User: An arginine in a glycine-rich loop marks this site on the large ribosomal subunit protein uL30-like ferredoxin-like fold domain-containing protein.

Target: MSKIAVIRIKGPLQTTAPVKNTMAMLNLNKKFNCVVVEDTPAYKGMLKKVEHLVAWGEVTDETVKMLEKRKKGKYFALNPPKGGFERKGTKMPFKLRGAYGYRKEKINDLIKRML

Starting antibody Fv: VH: EVQLVESGGGLVQPGGSLRLSCAASGFTFSEFYMNWVRQAPGKGLEWVGEIEPRFMLHTTHYAESVKGRFTISRDDSKNSLYLQMNSLKTEDTAVYYCARLAVNEGSDDDSDLRTSPWGQGTTVTVSS VL: DIVMTQTPLSLSVTPGQPASISCKSSQSLDEADGKFALNWVLQKPGQSPQRLIYEVSKRASGVPDRFSGSGSGTDFTLKISRVEAEDVGVYYCMQSLTTPTFGQGTKLEIK

Computed backbone of the complex, before any changes:
Amino acid sequence: MSKIAVIRIKGPLQTTAPVKNTMAMLNLNKKFNCVVVEDTPAYKGMLKKVEHLVAWGEVTDETVKMLEKRKKGKYFALNPPKGGFERKGTKMPFKLRGAYGYRKEKINDLIKRML
Amino acid sequence: EVQLVESGGGLVQPGGSLRLSCAASGFTFSEFYMNWVRQAPGKGLEWVGEIEPRFMLHTTHYAESVKGRFTISRDDSKNSLYLQMNSLKTEDTAVYYCARLAVNEGSDDDSDLRTSPWGQGTTVTVSS
Amino acid sequence: DIVMTQTPLSLSVTPGQPASISCKSSQSLDEADGKFALNWVLQKPGQSPQRLIYEVSKRASGVPDRFSGSGSGTDFTLKISRVEAEDVGVYYCMQSLTTPTFGQGTKLEIK
Repeated sequence: MSKIAVIRIKGPLQTTAPVKNTMAMLNLNKKFNCVVVEDTPAYKGMLKKVEHLVAWGEVTDETVKMLEKRKKGKYFALNPPKGGFERKGTKMPFKLRGAYGYRKEKINDLIKRML
Repeated sequence: EVQLVESGGGLVQPGGSLRLSCAASGFTFSEFYMNWVRQAPGKGLEWVGEIEPRFMLHTTHYAESVKGRFTISRDDSKNSLYLQMNSLKTEDTAVYYCARLAVNEGSDDDSDLRTSPWGQGTTVTVSS
Repeated sequence: DIVMTQTPLSLSVTPGQPASISCKSSQSLDEADGKFALNWVLQKPGQSPQRLIYEVSKRASGVPDRFSGSGSGTDFTLKISRVEAEDVGVYYCMQSLTTPTFGQGTKLEIK
């Protein structure tokens, strides 16, 4: 339980320089790019800065193995999710039936729909 | 291709019960909202209810006119949608359609959204 | 619930002439990335309903390009540039931003 997956779910929009820099440091420069990182306070701090642009959660080894089919160097290039995002869309957080932010282990289900 | 087929309609007395089924094929059923829509004779389309996909935990929602009397369920392993109708009233007389109505943000629009699967309908008549 | 209101409820058109149907929602249908959950459904005589337009303006498979959709916020329009005999039926707007709701329907007839 030491790894988290982060998926960029919103495309290029006008964003502040700190947000752009954080996304670049995460290798999340394009919509539906995904990375797997260690669960550390530093990464969680970065995720708070970009929470509204990403979906993230605890990823299993099985799911990481599946992600390898989509690998593009430092990141994974995912497809749009089959069935789309949650009802409230990317403007709302997961806890409010939207798409963005922390979704615990449900990130694995989202990844599988995007492969 | 994408196909929805309803069954289970028939004649039933007021206060009775009936169970409708919808067999789906040609798409990844478990990942889509599924809906029941009805049409009374000579009337417009009326949404009856929906059941959310597996990733939304199969939560159901109902039109006020049927809440408490109708129950929607699904079996993703059989690609099947169900409508259990209890305490039927004459105003429930209609053709019942299963349909894939919802368009969620982020869906692949060219492979999943360009088709509009509605079934052929199954007729429910509630009459003495 | 989002109420969908169509005008007119009945439309009689001379073949070859344009037709236009208005749909107003009780709440804005705006969503992230500018996409709208506004759909148009056509039910031809004796047939099941079929999707005509999705995401405000995108035609479903097999829908001729004489059909076009437009609008934003609360005001949406379906246009037929040249009505043909096969276009007879009832047209419904439908929103799927929340639990789906339909307009009352607009019956299109040939004059």

Numbering is sequential along each chain, and the reference is the best design so far. Which binds more strongly, heavy Y33D or the starting reference?

Model: Every structure and outcome here is computed, and none is measured. The reference is predicted to bind far more strongly. Heavy Y33 rests against that arginine, target R87, while the variant has no reliable placement. Losing the ring may be costly in these surroundings.

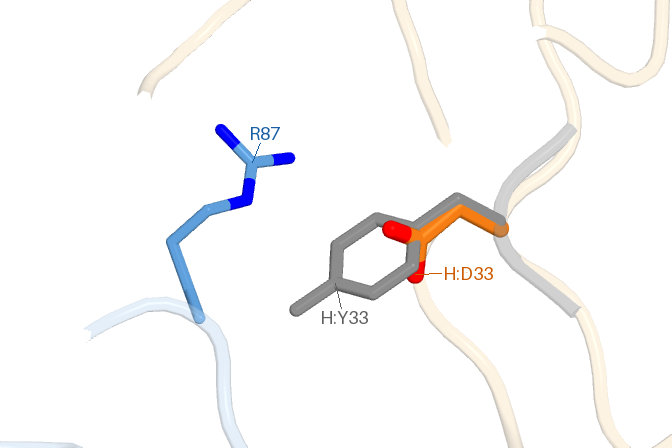
Heavy Y33D overlaid on the reference pose beside target R87, with the old side chain gray, the new orange and the target blue. Here and below, any dashes link polar atoms that lie close in one sampled model; the discussion ignores those that don't recur across predictions.

User: Is heavy E31M/E105S an improvement?

Model: No, a large predicted setback. Heavy E31 lies against target K82 and R113, while heavy E105 hydrogen-bonds to target T90 and the F85 backbone. The variant cannot be placed confidently. Removing acids beside a basic loop plausibly hurts, though neither substitution is isolated.

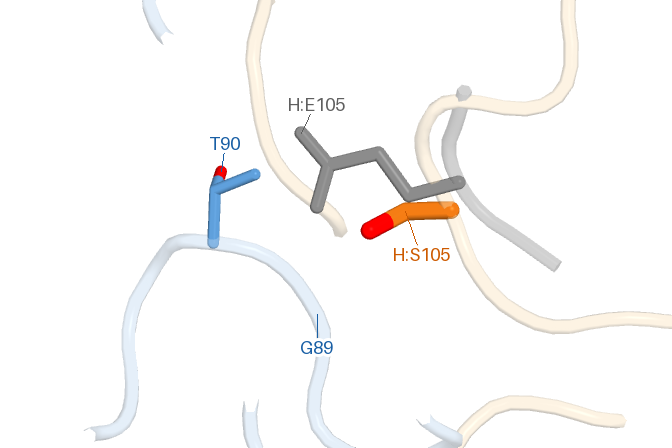
Heavy E105S with target G89 and T90.

User: Which way does heavy N104Y/S107P move binding?

Model: Sharply downward in the prediction. Heavy N104 hydrogen-bonds to the target F85 backbone, and heavy S107 grazes target P81, G83 and G84. No convincing pose emerges, perhaps because tyrosine crowds the backbone or proline reshapes CDR-H3.

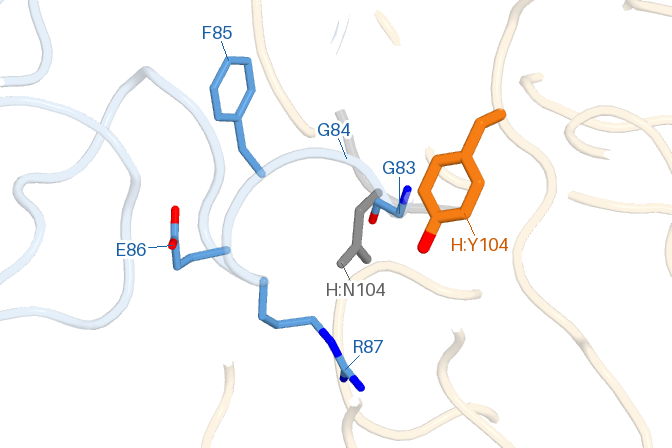
Heavy N104Y overlaid on the reference pose along target G83 to R87.

User: How does heavy E50W/light E31W rank against the reference?

Model: The reference is modelled as much stronger. Heavy E50 forms a salt bridge with target R87, and the light E31 backbone hydrogen-bonds to target K91. The variant's placement is uncertain, but bulky, neutral tryptophan cannot replace a salt bridge.

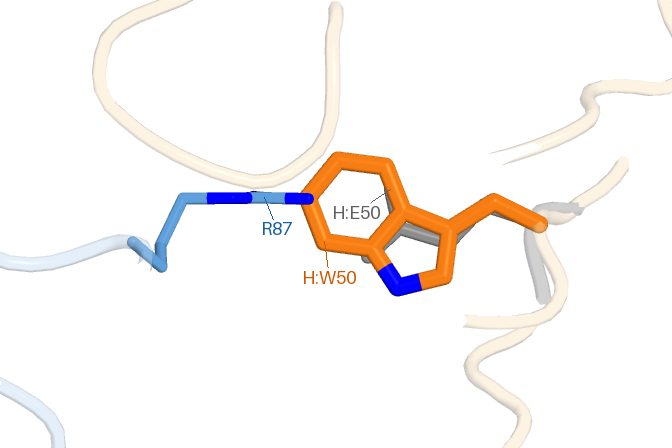
Heavy E50W overlaid on the reference pose beside target R87.

User: Does heavy D112E improve binding?

Model: No, it is predicted to be on par, so the reference stays. Heavy D112 only brushes target K82 and G83, and the longer glutamate keeps the charge without a lasting contact.

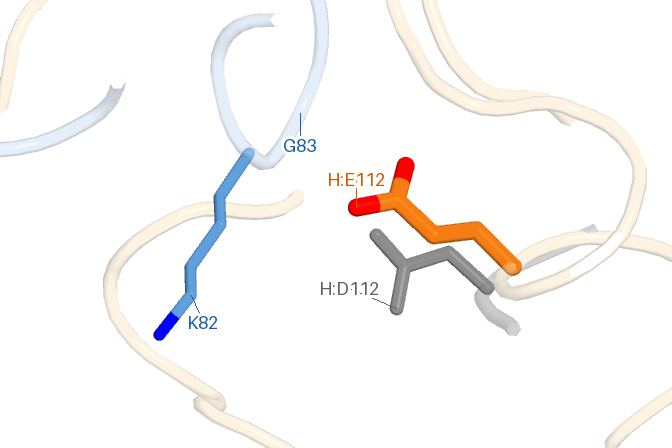
Heavy D112E with target K82 and G83.

User: Where does heavy D112E/light T98E take binding?

Model: Upward, by prediction, and both substitutions enter the reference. Heavy E112 again lacks a steady partner. Light T98's backbone hydrogen bond to target R87 gives way to a faint contact, while light D30 gains a salt bridge with target K91. Given the previous step, light T98E probably drives the gain, perhaps by adding negative charge near these basic residues.

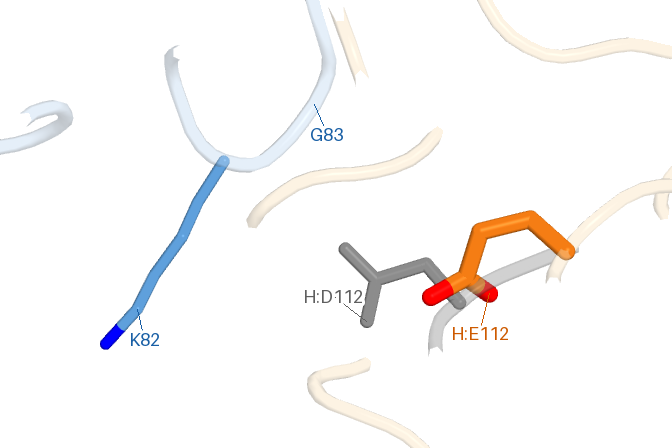
Heavy D112E, one of the pair, with target K82 and G83.

User: Which is stronger, heavy F55Y or the reference?

Model: The variant is predicted stronger and becomes the reference. Heavy F55 meets target G83, F85, E86 and R113; tyrosine keeps the latter two. Heavy Y33 gains a hydrogen bond to target R97, heavy T28 reaches target K82, and light F36 reaches target G89. The light D30 bridge disappears, as does some packing by heavy M56 and N104. The added hydroxyl may resettle the interface, but no single contact explains the gain.

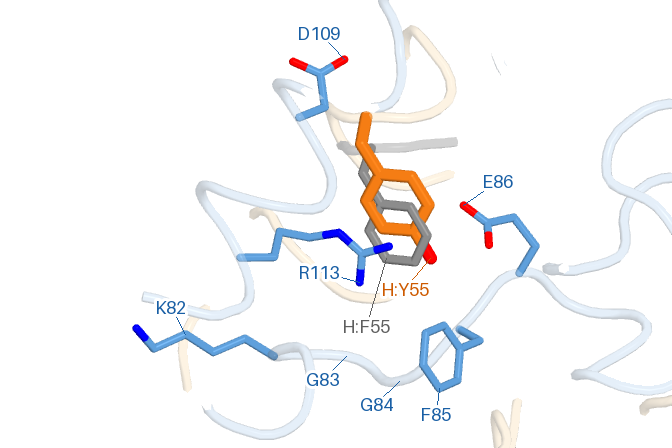
Heavy F55Y with target K82 to E86 and R113.

User: Is heavy Y33D/A102K an improvement?

Model: Yes, a predicted improvement, and both carry forward. Heavy D33 trades tyrosine's packing against target R87 and hydrogen bond to R97 for a salt bridge with R87. Heavy E52 also bridges to that arginine, and heavy Y55 hydrogen-bonds to the target G83 backbone. Heavy A102 only skims the arginine, and lysine puts a like charge nearby, which explains no gain. Since heavy Y33D alone fares badly in the starting design, its effect apparently depends on the lysine, the intervening substitutions or both.

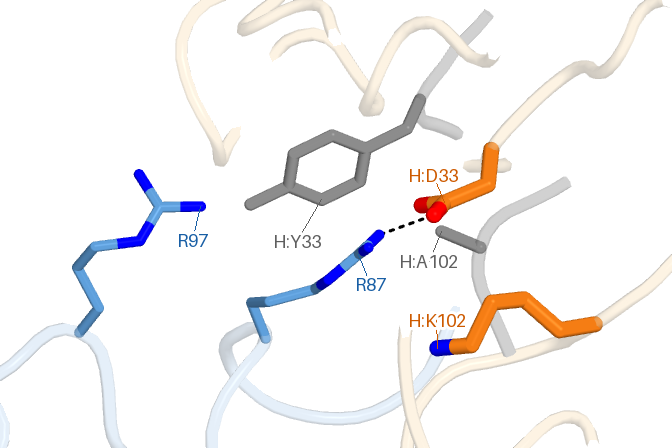
Heavy Y33D/A102K with target R87 and R97.

User: In what direction does heavy N104G/S107A move binding?

Model: Far downward, as modelled. Heavy N104 hydrogen-bonds to the backbone of target G83 and F85, while heavy S107 lightly meets the same loop. The variant finds no dependable pose. Glycine removes the side-chain amide and may loosen CDR-H3, though alanine could contribute.

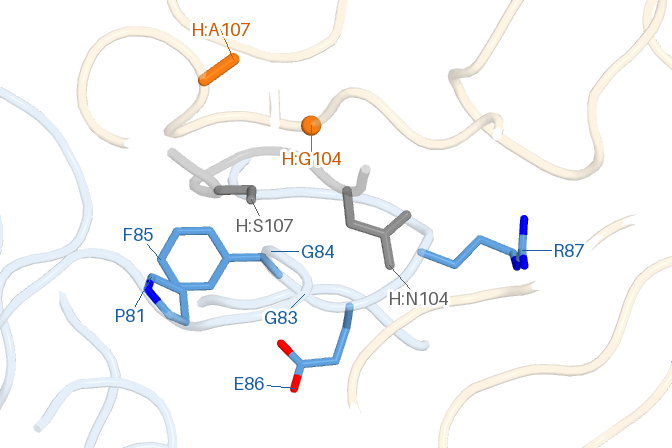
Heavy N104G/S107A with target P81 and G83 to R87.

User: Rank light D30A/D33W against the reference.

Model: The reference is predicted to bind more strongly. Light D30 and D33 sit at the fringes of target K91 and K31, respectively. Alanine loses its contact, while tryptophan settles against target K10, G11 and K31. The added packing seemingly fails to repay losing two acids near lysines.

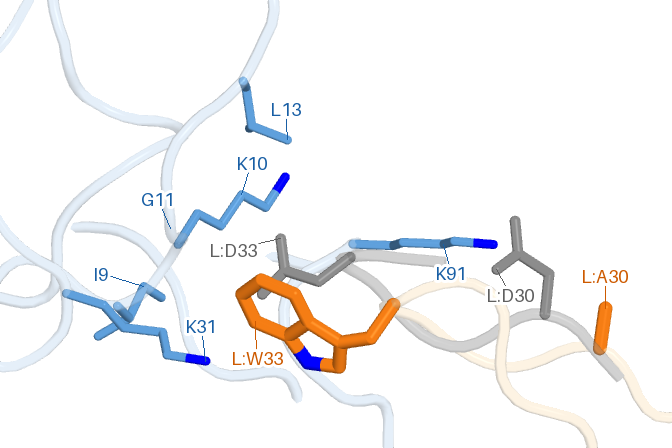
Light D30A/D33W with target K10, G11, K31 and K91.

User: Does heavy T59R/D108E improve on the reference?

Model: No, predicted binding is far weaker. Heavy T59 just reaches target R97, and heavy D108 leans on target P80. The variant's pose is unresolved; the new arginine may repel target R97, or the longer acid may fit poorly.

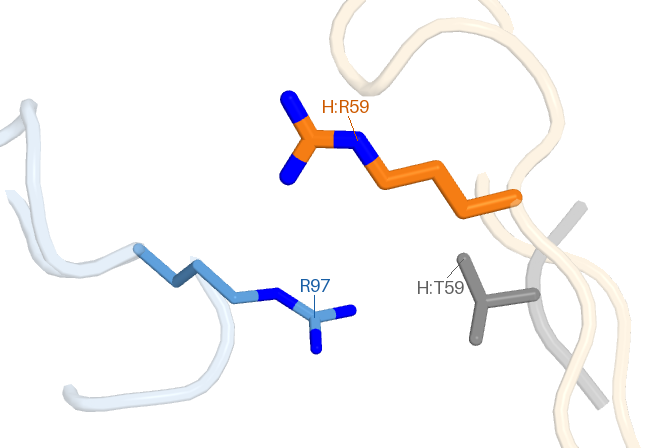
Heavy T59R with target R97.

User: Which way does binding go with heavy E31M/N104Y?

Model: Steeply downward in the model. Heavy M31 leaves target K82 and R113 for glancing contacts with target M25 and M46. Heavy Y104 lies against target N21, A24 and M25 instead of bonding to the loop backbone, and the heavy D33 salt bridge is lost. The antibody shifts to another patch, suggesting the original fit is disrupted.

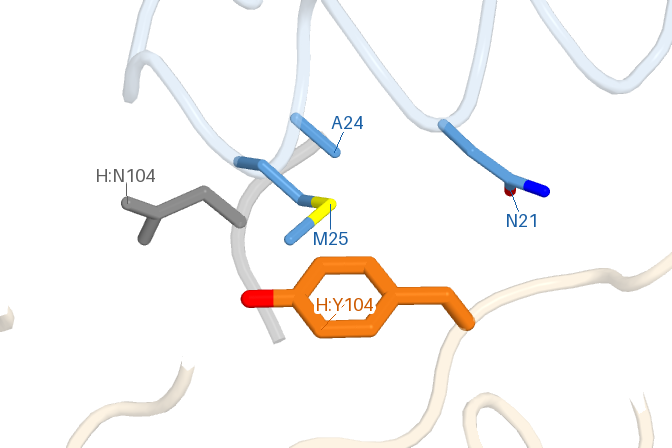
Heavy N104Y with target N21, A24 and M25, the reference overlaid on the new pose.

User: Which ranks higher, heavy E105N/S107H or the reference?

Model: The reference, by a wide predicted margin. Heavy E105 fits against target G89 and hydrogen-bonds to both the side chain and backbone of target T90; heavy S107 skirts the loop. No trustworthy pose remains. Asparagine may lack the reach or charge, and histidine may be too large.

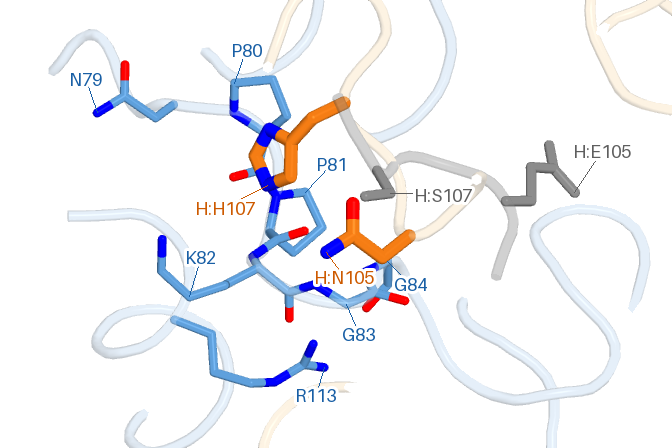
Heavy E105N/S107H overlaid on the reference pose with target N79 to G84 and R113.

User: Is heavy E52R/S107D an improvement?

Model: No, a large computed loss. Heavy E52 bridges target R87 and R97, so arginine there probably turns attraction into repulsion. Aspartate also adds charge where heavy S107 brushes target prolines and glycines. With the variant's placement in doubt, either could matter.

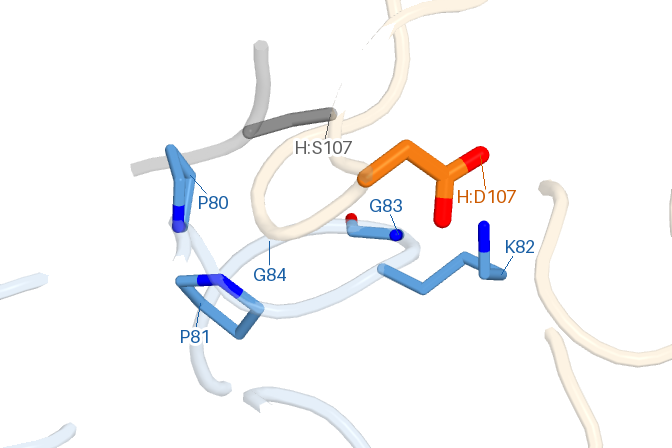
Heavy S107D overlaid on the reference pose along target P80 to G84.

User: Which design is best overall, and what does this target want?

Model: Heavy Y33D/F55Y/A102K/D112E with light T98E is predicted to bind far better than the start, with a confidently modelled interface.

Its sequence: VH: EVQLVESGGGLVQPGGSLRLSCAASGFTFSEFDMNWVRQAPGKGLEWVGEIEPRYMLHTTHYAESVKGRFTISRDDSKNSLYLQMNSLKTEDTAVYYCARLKVNEGSDDDSELRTSPWGQGTTVTVSS VL: DIVMTQTPLSLSVTPGQPASISCKSSQSLDEADGKFALNWVLQKPGQSPQRLIYEVSKRASGVPDRFSGSGSGTDFTLKISRVEAEDVGVYYCMQSLETPTFGQGTKLEIK

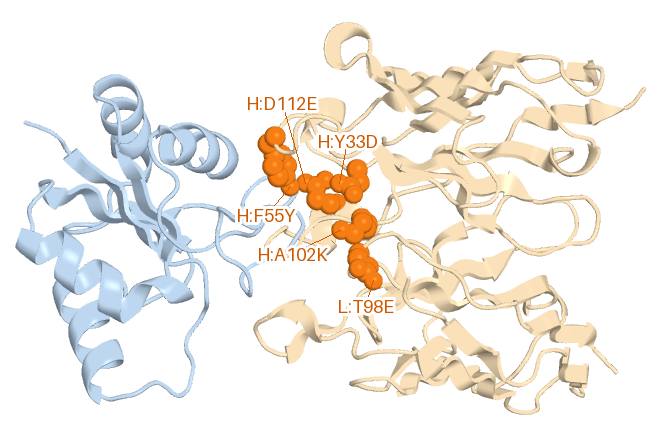
The final complex, target pale blue and antibody pale orange, with side chains that differ from the start as orange spheres.

The predictions favor acids at heavy 33, 50 and 52 around target R87, with heavy E52 also reaching target R97, although heavy D33 is favored only alongside the other retained substitutions. An acid at light 98 appears helpful too. Heavy 55 suits tyrosine, whose ring meets target F85 and R113 and whose hydroxyl can bond to the exposed loop backbone. Heavy N104 and E105 supply polar groups for that backbone and target T90, while heavy E31 lies beside target K82 and R113.

Though the evidence comes from paired substitutions, the predictions disfavor stripping acids near the target's basic residues, placing arginine at heavy 52 or 59, and changing the size or polarity of heavy N104, E105 and S107.